Mutating a nanobody against the small subunit of a glycerol dehydratase reactivation factor

The surface this nanobody covers is a largely hydrophobic strand with an available backbone edge, flanked by short helices and by loops rich in small residues. It belongs to the small subunit of the glycerol dehydratase reactivation factor from Thermincola. All structures and binding effects here are computed, not measured.

Target sequence: MNMEQELERRPVISLLRPRGLDADRKFSKLVSAIKAGMEEESVPWLEGEEEGALSAAELALRGARQSRLGVGIGIDPACSIAVYFNRGENSEPLFLLSADWASEKVARLVGTNAARLVKKIPFKDLAGLGHKQ

Starting nanobody: QVQLQESGGGLVQAGSSLRLACAATGSIFYVGQMGWYRQAPGKQRGMVAIILRSGRSTYADSVKGRFTISRDNAKNTVYLQMNSLKPEDTATYYCHALIQNEEEIYLFDSEYWGQGTQVTVSS

Numbering runs sequentially along each chain and follows no antibody scheme. At the start, CDR3 pairs with the strand at target Leu96, CDR1 and CDR2 gather around target Ala99 to Trp101, and CDR2 and the framework cover the target loops at Pro77 and Ala53.

Let's talk about L98F/L107G, both in CDR3. It is predicted to hurt binding badly. Binder Leu98 rests on target Leu96 and Ser98, and binder Leu107 on target His131, but the mutant cannot be placed reliably. A phenyl ring may crowd the strand, or glycine may loosen the loop.

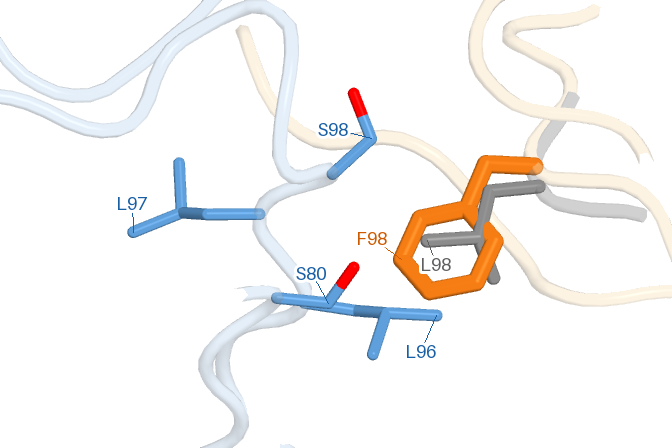
L98F beside target Leu96 and Ser98, with the old side chain gray, the new one orange and target residues blue. These views use one predicted model apiece and draw its polar contacts as dashes; the text goes by what most predictions agree on, which may be fewer bonds.

In terms of predicted binding, L52Y makes the nanobody far inferior to the starting design. This CDR2 leucine lies against target Ala99 and Asp100, and with tyrosine no convincing complex forms. The ring is probably too large for the space.

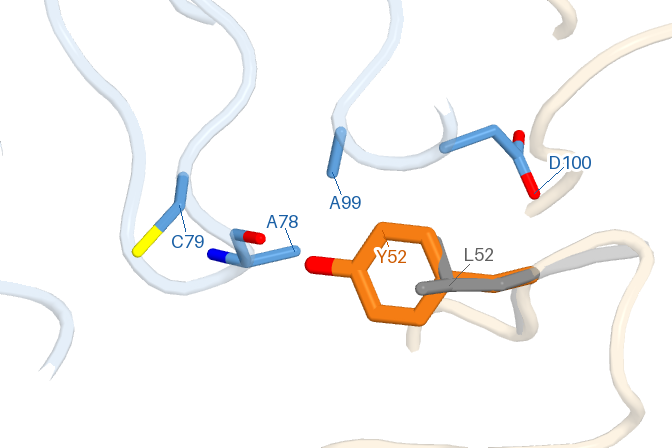
L52Y, overlaid on the earlier pose, near target Ala99 and Asp100.

The R53Y/Y106F/S110Y mutant is expected to bind much less tightly than the start. Originally, the backbone of CDR2 Arg53 hydrogen-bonds to target Asp100, while in CDR3 Tyr106 leans on target Ala127 and Ser110 grazes target Leu96. The mutant has no dependable pose to show which change matters.

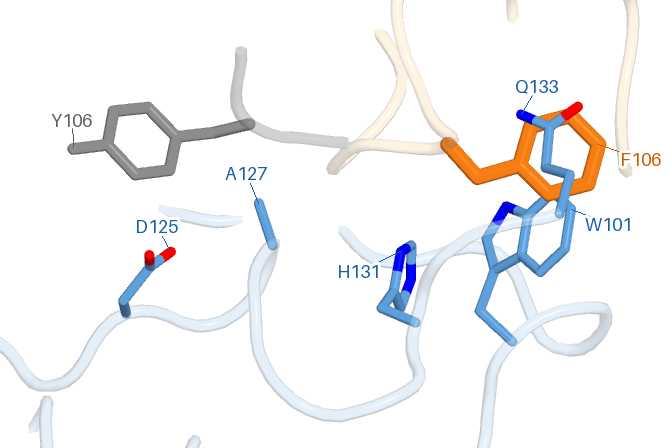
Y106F, overlaid on the earlier pose, near target Ala127 and His131.

The T58A/L98V mutant is predicted to leave the nanobody far less able to bind. Both side chains shrink, one in CDR2 over target Pro77 and the other in CDR3 over target Leu96 and Ser98. Lost packing is a plausible cause, though the mutant's placement is uncertain.

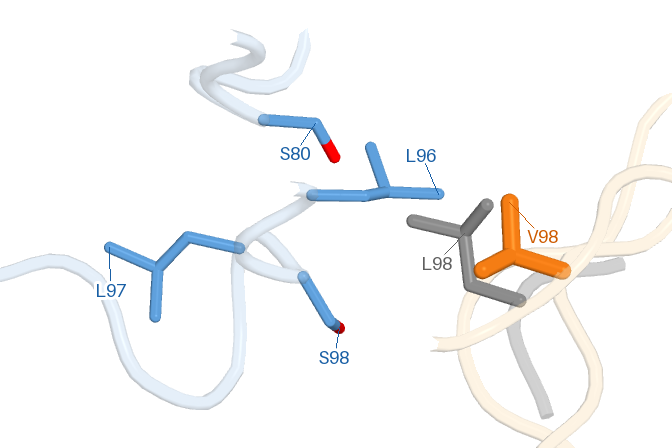
L98V with target Ser80, Leu96 and Ser98.

The computed effect of L52E/R53N/S54K on binding is strongly negative. This CDR2 stretch sits over target Ala99 and Asp100, with binder Ser54 only brushing the aspartate. No trustworthy pose emerges, but replacing leucine with a carboxylate beside an acidic residue could well be repulsive.

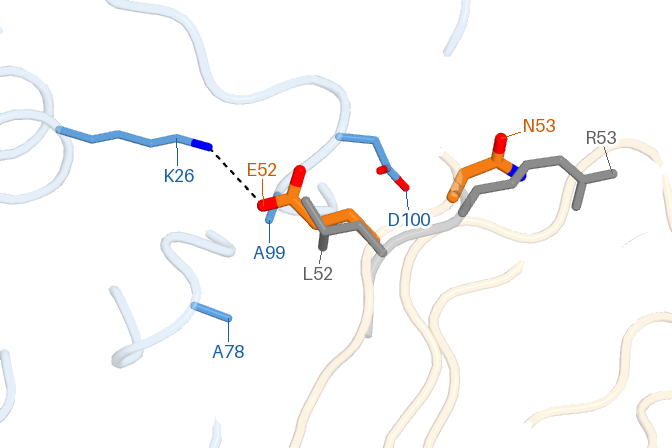
L52E and R53N near target Lys26, Ala99 and Asp100.

Let's talk about D109E/E111N, which is modelled as very damaging to binding. CDR3 Asp109 pairs backbones with target Leu96 and hydrogen-bonds to the backbone of target Ser98, while binder Glu111 bonds to target Ser55. Changing side-chain lengths may spoil that geometry, although there is no reliable complex to check.

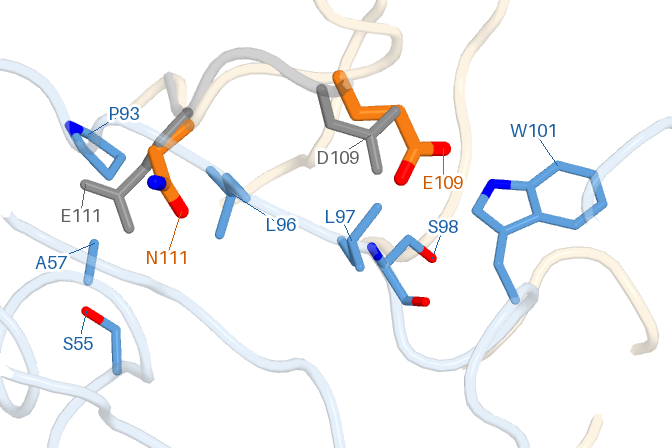
D109E and E111N, overlaid on the earlier pose, with target Ser55, Leu96 and Ser98.

In terms of predicted binding, T58V makes the nanobody superior to the start. Threonine touches target Pro77, whereas valine covers both Pro77 and Ala78. Swapping a hydroxyl for a methyl keeps the branched shape and likely suits this nonpolar loop better. Binder Gln33 also gains a hydrogen bond to target Asp76. This mutant becomes the current lead.

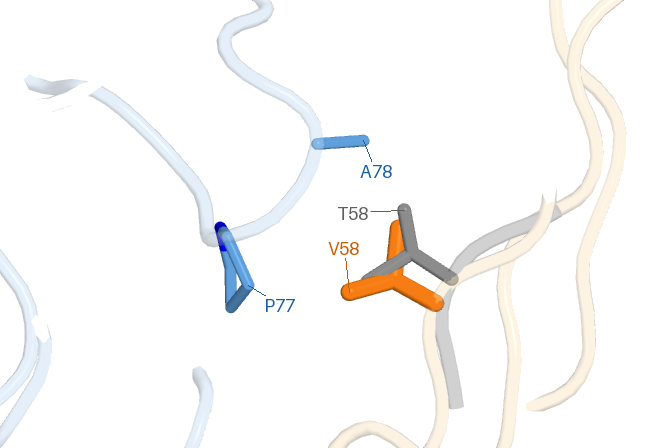
T58V against target Pro77 and Ala78.

The Y30H/R56K mutant is expected to bind far less tightly than the current lead. There, CDR1 Tyr30 lies on target Lys132; histidine meets target Trp101 instead. CDR2 Arg56 hydrogen-bonds to the backbone of target Ala78 despite the nearby positive charge of target Lys26, while its lysine replacement holds no stable contact. Losing that bond may be the cost, but neither mutation is tested alone.

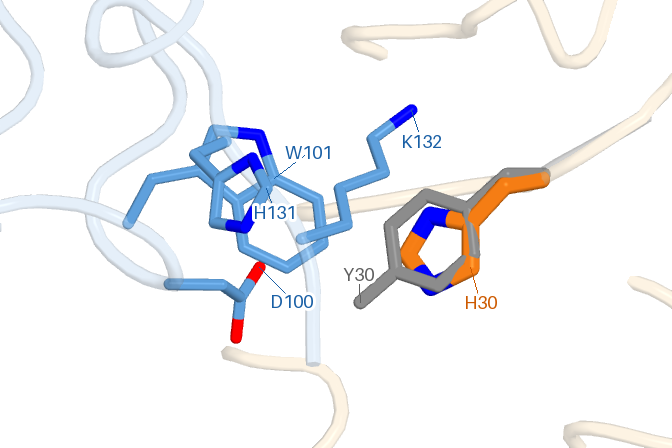
Y30H with target Trp101 and Lys132.

The V58L mutant is predicted to leave the nanobody much less able to bind. Leucine touches target Pro77 and Ala78 just as valine does, so the contacts don't explain the drop. Perhaps the longer side chain fits awkwardly.

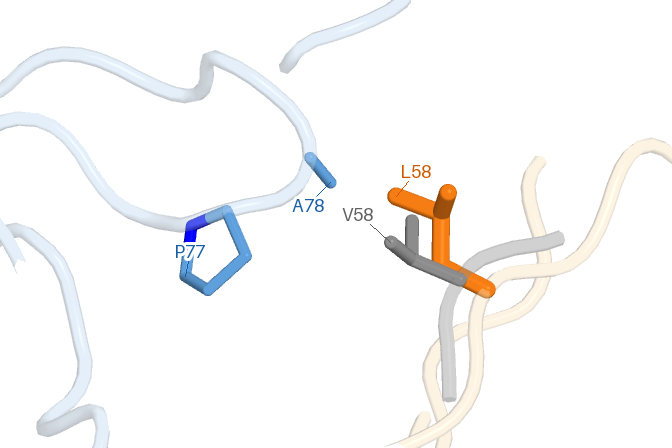
V58L against target Pro77 and Ala78.

The computed effect of Y30L/L52T on binding is positive. Binder position 30 moves from target Lys132 to Trp101 and His131, whose rings are reasonable partners for leucine. Binder position 52 gives up packing on target Ala99 and only skims it and Asp100. Binder Asp109 also gains a hydrogen bond to target Trp101. The credit can't be divided, and both mutations join the current lead.

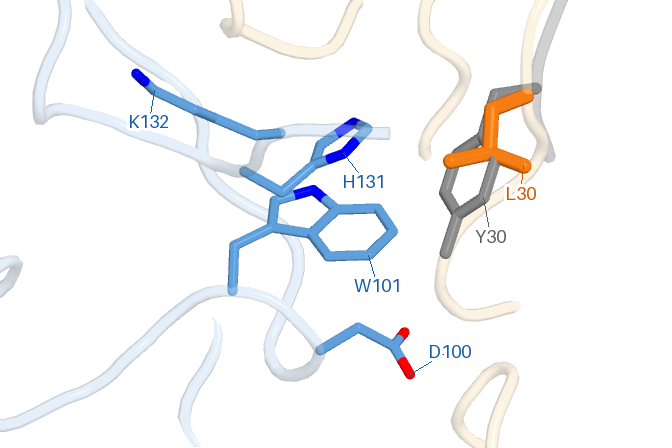
Y30L among target Trp101, His131 and Lys132.

Let's talk about Q33D/L107G/D109F. It is predicted to help binding. Binder Phe109 keeps the backbone pairing and packing with target Leu96, and trades hydrogen bonds to target Ser98 and Trp101 for packing on both. In CDR1, Asp33 retains hydrogen bonds to target Ser80, Ser98 and Ala99 and adds another to Ser98. It loses those to target Asp100 and Asp76, the latter now a nearby like charge. Binder Gly107 sheds the leucine's packing, by now on target Leu129 and Gly130.

Elsewhere, binder Tyr37, Ser54 and Tyr106 gain contacts with target Leu54, Asp100 and Leu126, respectively. Aromatic burial and the serine bonds may outweigh the losses, but no mutation is isolated. All three enter the current lead.

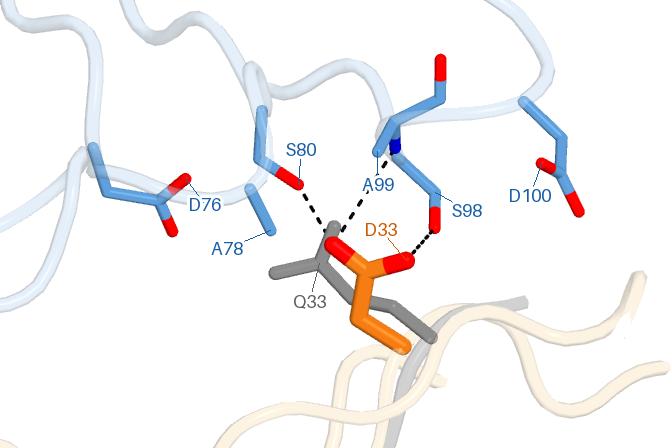
Q33D with target Asp76, Ser80, Ser98 and Ala99.

In terms of predicted binding, F108I leaves the nanobody on par with the current lead. CDR3 Phe108 spans target Phe95, Leu97, Leu126 and Leu129, while isoleucine reaches only Phe95. Binder Trp113 picks up target Glu58, which may compensate, or the ring's wider reach may be dispensable. The lead keeps phenylalanine.

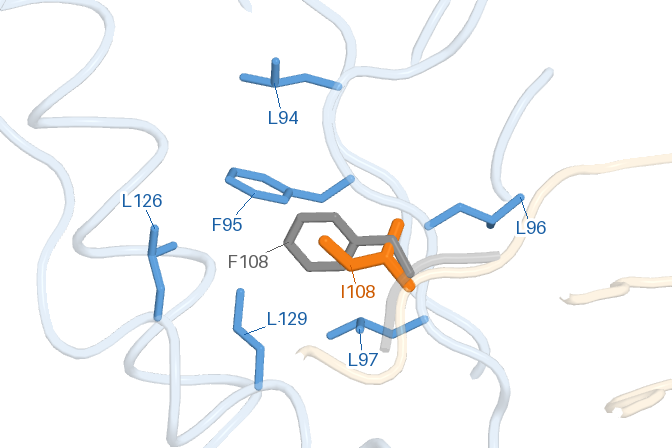
F108I with target Phe95, Leu97, Leu126 and Leu129.

The R53Y/F108I mutant is expected to bind about as well as the current lead. Isoleucine again meets only target Phe95, and binder Tyr53 preserves the hydrogen bond to target Asp100. That bond uses the binder's backbone, which probably explains the tolerance. Neither mutation is kept.

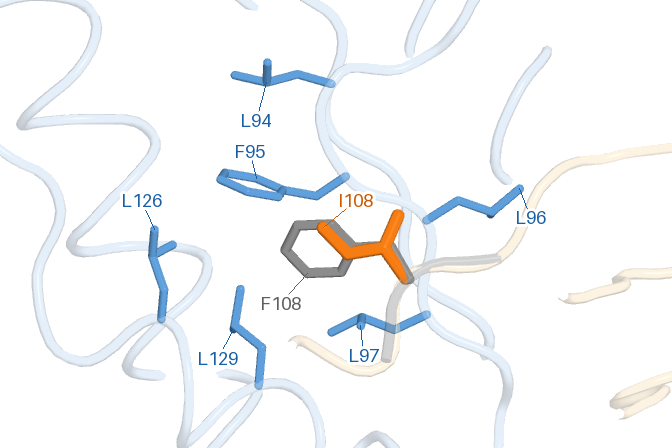
F108I near target Phe95, Leu97 and Leu126.

The G32L/R56N/V58L mutant is predicted to leave the nanobody far less able to bind. In the current lead, CDR1 Gly32 just brushes target Ser98, and binder Arg56 and Val58 hold the target loop at Pro77 and Ala78. The mutant finds no credible pose. V58L was harmful alone and may be enough to explain this.

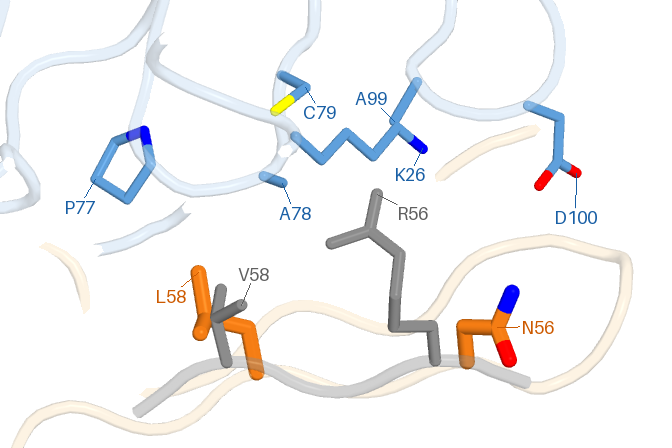
R56N and V58L near target Lys26, Pro77 and Ala78.

The computed effect of S110T on binding is neutral. CDR3 Ser110 makes glancing contact with target Glu92 and Leu96, and threonine with Leu96 alone. An extra methyl seems to matter little here, and serine stays.

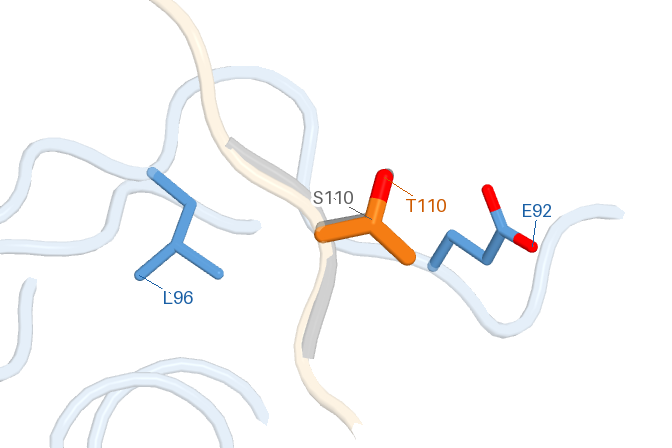
S110T beside target Glu92 and Leu96.

Let's talk about L30Q/Y106F, which leaves predicted binding about the same. Binder Gln30 only grazes target Trp101, where leucine packed. Binder Phe106 keeps the packing on target Leu126 and Ala127 and the backbone bond to Gly130, so the tyrosine hydroxyl looks unnecessary. Binder Asp33 swaps its hydrogen bonds to target Ser98 for packing, and binder Arg53 loses its bond to target Asp100, with no evident net cost. The current lead stands.

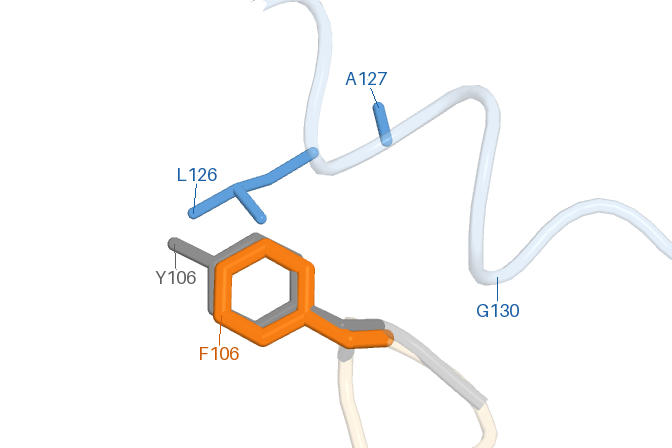
Y106F with target Leu126, Ala127 and Gly130.

The best design overall is Y30L/Q33D/L52T/T58V/L107G/D109F, which has a confidently modelled interface and is predicted to bind far better than the start.

Its sequence: QVQLQESGGGLVQAGSSLRLACAATGSIFLVGDMGWYRQAPGKQRGMVAIITRSGRSVYADSVKGRFTISRDNAKNTVYLQMNSLKPEDTATYYCHALIQNEEEIYGFFSEYWGQGTQVTVSS

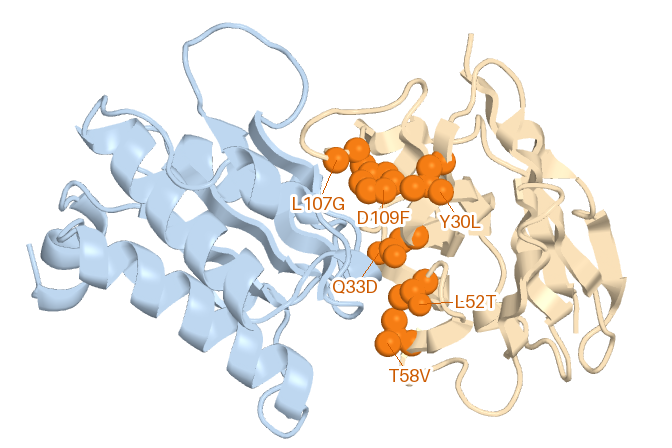
The final complex, with the target pale blue, the binder pale orange and side chains that differ from the start as orange spheres.

The predictions favor a binder whose CDR3 pairs its backbone with target Leu96 and covers the surroundings with hydrophobic side chains: leucine at 98, an aromatic at 106, phenylalanine or isoleucine at 108, and phenylalanine at 109. The clearest single preference is valine at binder 58, against target Pro77 and Ala78. The favored designs also have a hydrogen-bonding side chain at binder 33, facing target Ser80, and keep binder Arg56 on the backbone of target Ala78. The framework completes the interface, with Met47 pairing with target Ala53, Tyr37 covering target Leu54 and Ser55, and Arg45 forming a salt bridge with target Glu58.

The predictions argue against tyrosine at binder 52 and leucine at 58. Resizing binder Leu98, replacing Arg56, putting an acid at 52 or a large ring at 110, and making D109E/E111N also look risky, though that evidence comes only from combined mutations.